User: A binder for this response regulator from Deferribacterales has to cover a largely helical site where hydrophobic side chains lie among polar and charged ones. Which side chains suit such a mixed surface?

Target sequence: MTKDLSSLSILYVEDESVTRMAVTRVLQKRVGNIYPAKDGKEGLSMFLEHRPDMVLTDLQMPVMDGWEMISEIRKVAPAVPIIVISAYEYDNSDRTVSDSIVKPVIKDTLFEKIECCSK

Starting minibinder: SSAIQKVIELAKKFIKFPDFKDITLLFIRLVEENADLAEKFGSEREKYMRAIKRLLKEYLAVLRWLAQGHLENEEIKRNIKEIKVAIEEVLAQ

In silico complex, binder last:
Amino acid sequence: MTKDLSSLSILYVEDESVTRMAVTRVLQKRVGNIYPAKDGKEGLSMFLEHRPDMVLTDLQMPVMDGWEMISEIRKVAPAVPIIVISAYEYDNSDRTVSDSIVKPVIKDTLFEKIECCSK
Amino acid sequence: SSAIQKVIELAKKFIKFPDFKDITLLFIRLVEENADLAEKFGSEREKYMRAIKRLLKEYLAVLRWLAQGHLENEEIKRNIKEIKVAIEEVLAQ
Repeated sequence: MTKDLSSLSILYVEDESVTRMAVTRVLQKRVGNIYPAKDGKEGLSMFLEHRPDMVLTDLQMPVMDGWEMISEIRKVAPAVPIIVISAYEYDNSDRTVSDSIVKPVIKDTLFEKIECCSK
Repeated sequence: SSAIQKVIELAKKFIKFPDFKDITLLFIRLVEENADLAEKFGSEREKYMRAIKRLLKEYLAVLRWLAQGHLENEEIKRNIKEIKVAIEEVLAQ
């Protein structure tokens, strides 16, 4: 039932500092490596440097929005699991992302999505 | 202001709880920094006050999210009720 996530690495992109710290700390309890980033530009840079197993990102950010970052990641890693967090239901008919979470984020839902998208 | 200072004092009640400590210290630092900037750069005061209001909303949401793991802790629930009222008073200004 609960999958072992201790070898998984996740890029987590979130522009709100308190939220980014809180979610990072919760993920760190179960996930092997978390790379927090404050925006899409930093997120893309960290992705290229660290090649995490999975991406968890807010869709709307000030510098480079989540969609711009996803587009660039897909150019270099077309199959990497990407889970987006948004205020509204996302239409994934073109399969651009692996899954989505509608705010507010529930801890059980967060880990269920991570487990389903991980190998 | 005294309303913002009241929020800060209520936030300090969360520092003794390990899951809440570091995010609370960050919240307090960011609020105090924006408040100092609002006083120092009066022509941009509204910009910094908007940043404080965003931080207040963000912090309340994070407290509630973290509290999902502490449902039996009556002190945490009471502290959240208290700070919610204080935050809403600032947001109403």

Reply: The structures and binding effects here are all computed, and would need experiments to confirm them. At the start, the binder's helices 2 and 3 lie against the target from E16 to K29, and helix 3 also reaches target V105 and K107. Each mutant is compared with the parent, meaning the best design so far.

User: Summarise what D19E does to binding.

Reply: Predicted binding is essentially unaltered by D19E, so the parent stays. Binder D19, in helix 2, forms a salt bridge with target K29. The longer glutamate keeps it and also reaches target K107. Exposed salt bridges often contribute little, which may be why the extra one brings no clear gain.

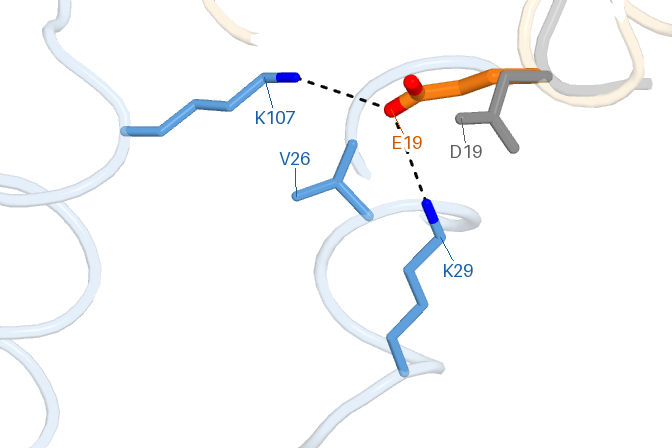
D19E with target V26, K29 and K107, showing the old side chain in gray, the new in orange and target residues in blue. Dashes in these pictures mark polar contacts in a single prediction; the discussion ignores those that don't recur across predictions.

User: What is the expected outcome of F27L?

Reply: Binding is expected to be about the same with F27L, and the parent keeps phenylalanine. Either side chain at this helix 2 position only grazes target V18, so the ring probably adds little to the interface.

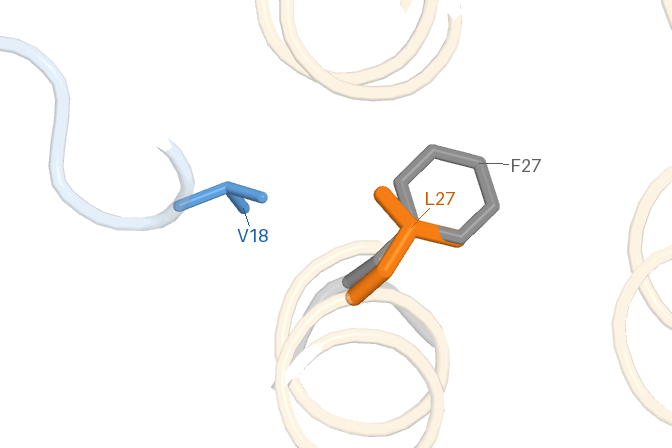
F27L beside target V18.

User: True or false: E58R weakens binding.

Reply: True, E58R is predicted to bind more weakly and is dropped. Binder E58, in helix 3, rests against target E16 and V18, and hydrogen bonds to the backbone of S17, V18 and T19 and to the T19 side chain. Arginine removes the like-charge pairing with E16 and still touches it, but loses the other contacts and approaches the positive target K103. Its bulk and that repulsion may both count against it.

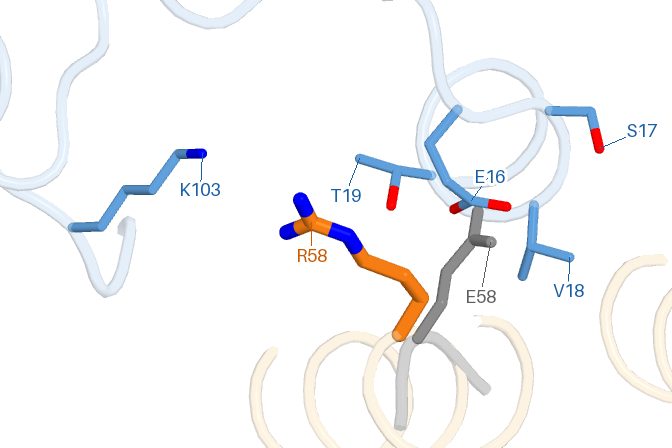
E58R with target E16, S17, V18, T19 and K103.

User: Is the L26I mutant likely to gain or lose affinity?

Reply: L26I is predicted to lose a great deal of affinity, so leucine stays. Binder L26, in helix 2, lies against target S17, V18 and M21. The mutant cannot be placed reliably on the target, leaving no contacts to explain the loss. Possibly isoleucine, which branches next to the backbone, fits this spot poorly.

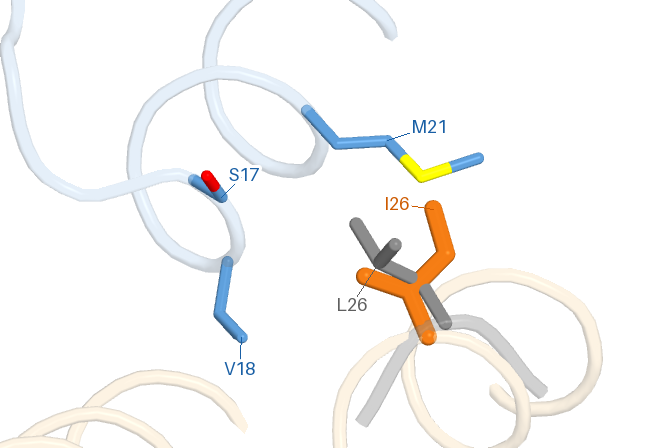
L26I with target S17, V18 and M21.

User: Would one anticipate L26N binding less well than the parent?

Reply: Yes, weaker binding is predicted for L26N, and it is set aside. Asparagine hydrogen bonds to target S17 and still meets M21, but gives up leucine's contact with V18. The polar bond apparently does not repay the lost hydrophobic packing, even with binder E58 now resting on target T19.

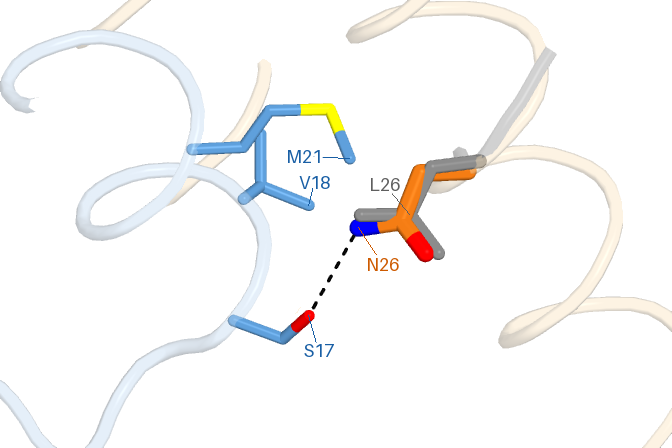
L26N with target S17, V18 and M21.

User: Sum up the effect of V62I.

Reply: V62I reduces predicted binding, so valine remains. From helix 3, binder V62 sits against target V18, T19 and A22. Isoleucine keeps T19 and A22 but loses V18 despite being larger, which suggests that the extra carbon disturbs a close fit.

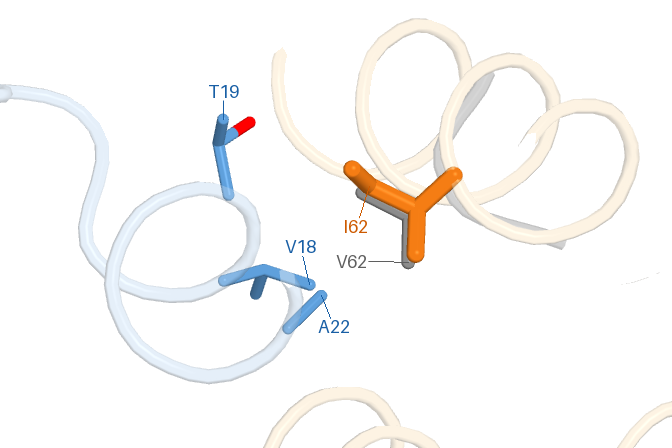
V62I with target V18, T19 and A22.

User: What should one expect from G69D?

Reply: Improved binding is expected for G69D, and this mutant becomes the parent. Binder G69, in helix 3, has no side chain and hardly reaches target K107. Aspartate lies against that lysine and forms a salt bridge with it, which plausibly accounts for the gain.

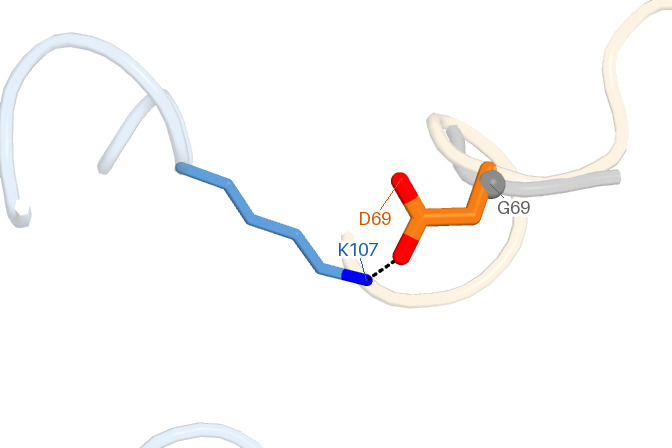
G69D beside target K107.

User: True or false: L30F makes a weaker binder.

Reply: True, modelled binding weakens with L30F, and it is not kept. Binder L30, in helix 2, only brushes target S17 and V18. Phenylalanine presses on S17, and binder Q68 gains a hydrogen bond to the backbone of target V105. These contacts do not explain the loss, though a large ring may be a poor neighbour for a small polar serine.

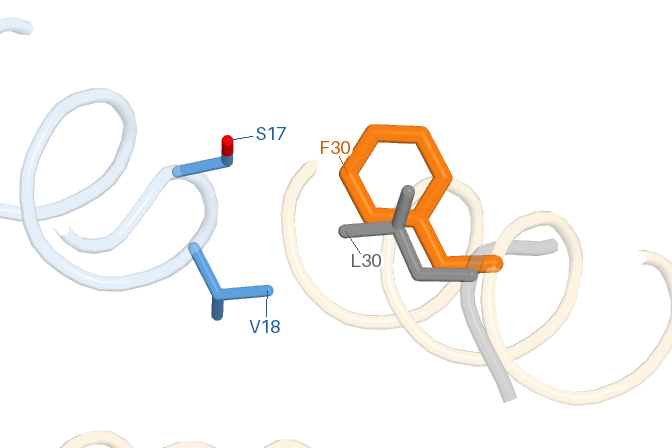
L30F with target S17 and V18.

User: Assess whether L91V gains or loses affinity.

Reply: Likely neither: computed affinity holds with L91V, and the parent is unchanged. Neither side chain at this helix 4 position keeps any consistent contact with the target. The bond from binder Q68 to the target V105 backbone appears here too, without evident benefit.

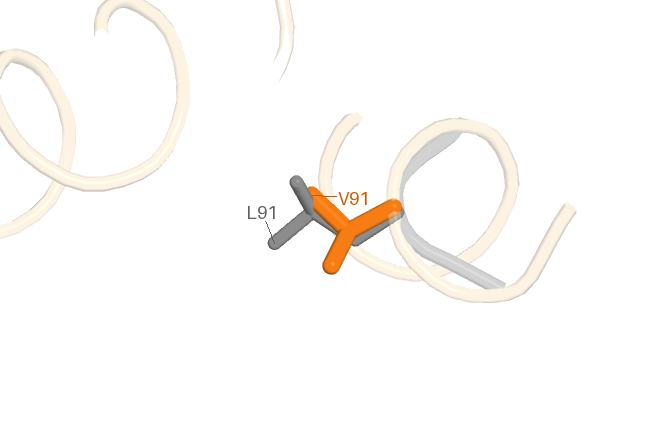
L91V, with no target residue near enough to be drawn.

User: Would E58Y be expected to bind less well than the parent?

Reply: Yes, E58Y is expected to bind more weakly, so glutamate stays. Tyrosine touches target E16 and hydrogen bonds to Q60, but abandons glutamate's contacts with S17, V18 and T19. As with arginine, the side chain may be too large to settle against this end of the target helix.

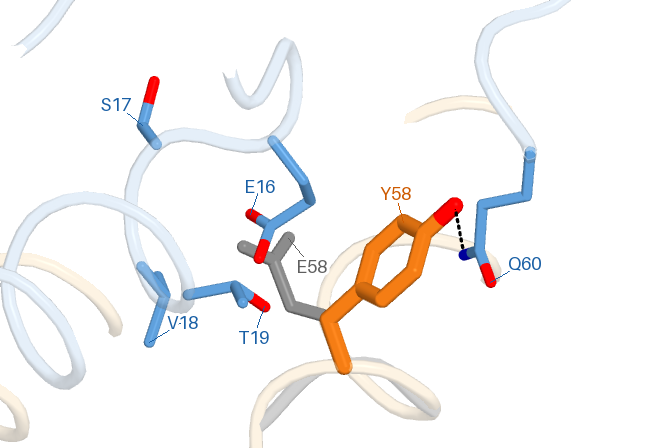
E58Y with target E16, S17, V18, T19 and Q60.

User: Summarise the consequence of I23V.

Reply: I23V enhances predicted binding and joins G69D in the parent. At this helix 2 position, valine covers target M21 and A22 as isoleucine does. Elsewhere, binder Q68 gains contact with target K107 and a hydrogen bond to the V105 backbone. The smaller side chain may let the binder seat better, since that hydrogen bond also appears in mutants that do not improve.

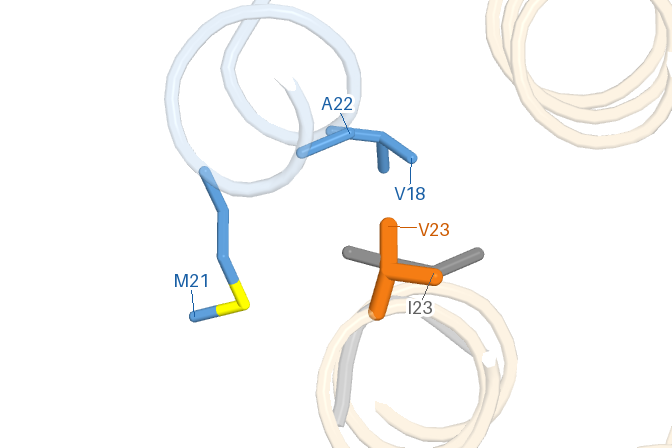
I23V with target V18, M21 and A22.

User: What is the likely outcome of E58A?

Reply: Predicted binding is roughly unchanged by E58A, and the parent keeps E58. Alanine still touches target E16 but loses the packing on V18 and the hydrogen bonds to V18 and T19, while binder R54 comes to rest on E16. Relief from repulsion with E16 may offset the losses. Glutamate's bonds thus look dispensable, which points to bulk as the likelier trouble with arginine and tyrosine.

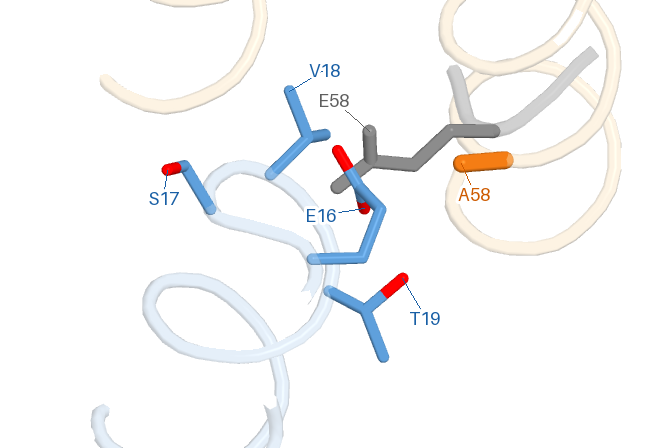
E58A with target E16, S17, V18 and T19.

User: True or false: D22E weakens binding.

Reply: False, computed binding barely shifts with D22E, and aspartate stays. Either acid at this helix 2 position lies against target R25 and forms a salt bridge with it. The flexible arginine can probably accommodate both lengths.

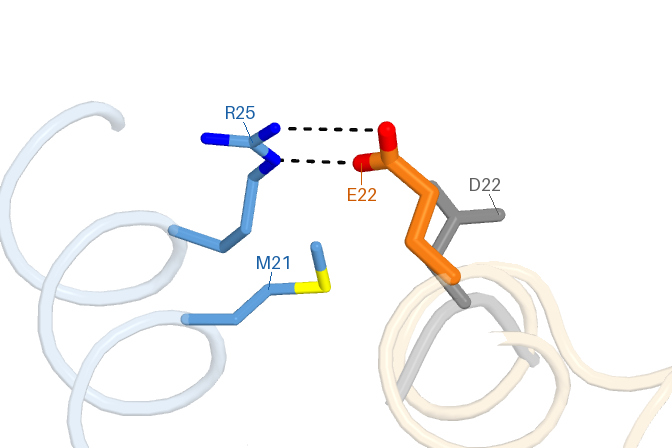
D22E with target M21 and R25.

User: Is D69Q likely to gain or lose affinity?

Reply: D69Q is predicted to lose affinity, so D69 is retained. Glutamine still touches target K107, but offers a neutral hydrogen bond in place of the salt bridge. Binder W65 and Q68 also lose their packing on K107, and Q68 its bond to the target V105 backbone. The charge may hold the lysine where neighbouring binder residues can reach it.

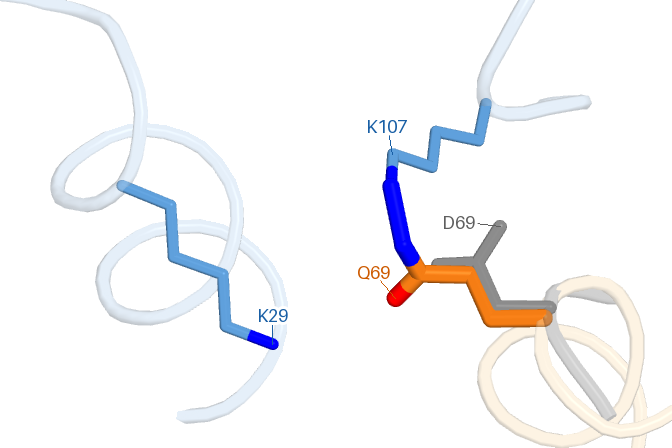
D69Q with target K29 and K107.

User: Would one anticipate weaker binding from V23K than from the parent?

Reply: Yes, far weaker binding is predicted for V23K, and it is discarded. Binder V23 rests on the nonpolar target M21 and A22, whereas the mutant has no dependable bound arrangement from which to read contacts. A reasonable inference is that a long, charged side chain cannot be buried against this patch.

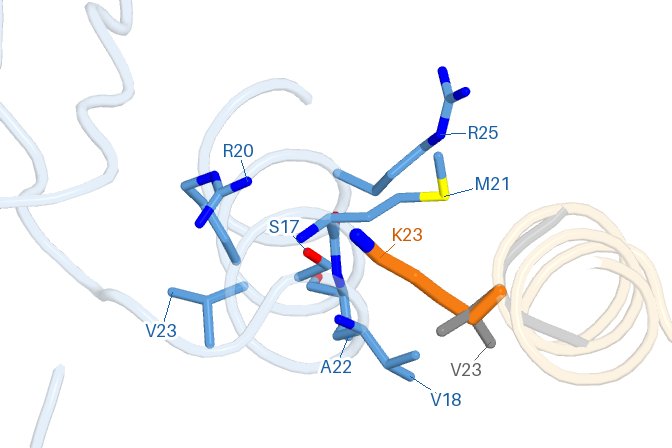
V23K laid onto the parent's pose, with target residues including V18, M21, A22 and R25.

User: Sum up how W65F affects binding.

Reply: W65F strengthens predicted binding and is carried into the parent. Binder W65, in helix 3, contacts target A22, V23, V26, V105 and K107, and hydrogen bonds to the V105 backbone. Phenylalanine gives up that bond and A22 but keeps the rest, while binder Q68 gains contact with target I106. The smaller ring may fit this mostly hydrophobic surface more easily and let Q68 approach the target's loop.

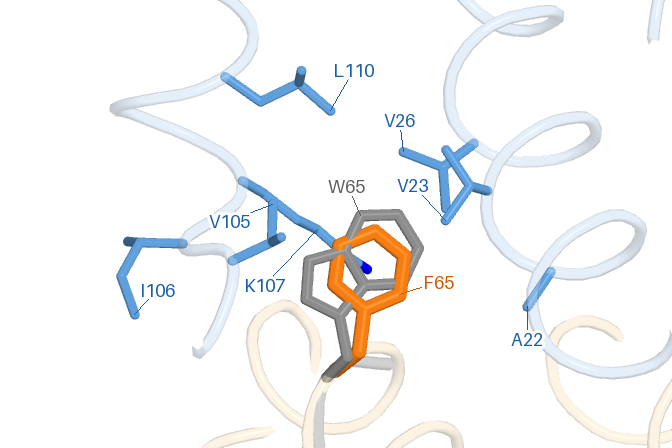
W65F with target A22, V23, V26, V105, I106 and K107.

User: Which design is best overall?

Reply: It is I23V+W65F+G69D, which is predicted to bind far better than the starting design and has a confidently modelled interface.

Final sequence: SSAIQKVIELAKKFIKFPDFKDVTLLFIRLVEENADLAEKFGSEREKYMRAIKRLLKEYLAVLRFLAQDHLENEEIKRNIKEIKVAIEEVLAQ

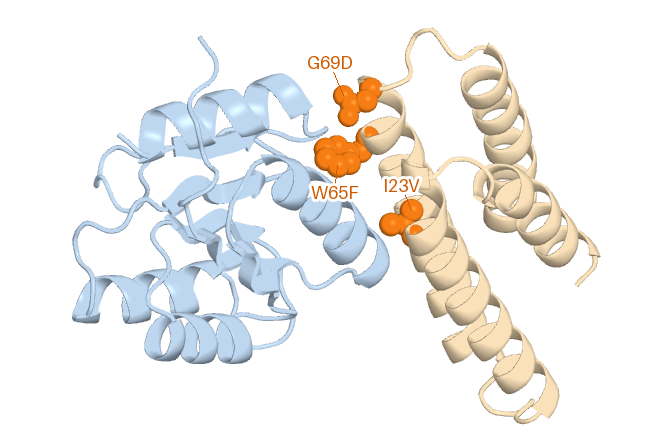
The final complex, with the target in pale blue, the binder in pale orange and side chains that differ from the start as orange spheres.

User: What does this target want from a binder?

Reply: The predictions favor closely fitted hydrophobic side chains in the middle of the interface. Binder V23, L26 and V62 together cover target V18, M21 and A22, while binder F65 covers target V23, V26 and V105. Larger is not necessarily better: valine is preferred to isoleucine at binder positions 23 and 62, and phenylalanine to tryptophan at 65.

Around that patch, they favor an aspartate at binder position 69 to pair with target K107, which binder Q68 and the backbone of L66 also engage. Binder positions 19 and 22 pair with target K29 and R25, and either acid serves. Binder position 58 accepts glutamate or alanine, and the replacements tried at 27 and 91 make little difference.

On the binder, the predictions argue against bulky arginine or tyrosine at 58, phenylalanine at 30, polar asparagine at 26 and neutral glutamine at 69, and most strongly against lysine at 23 or isoleucine at 26.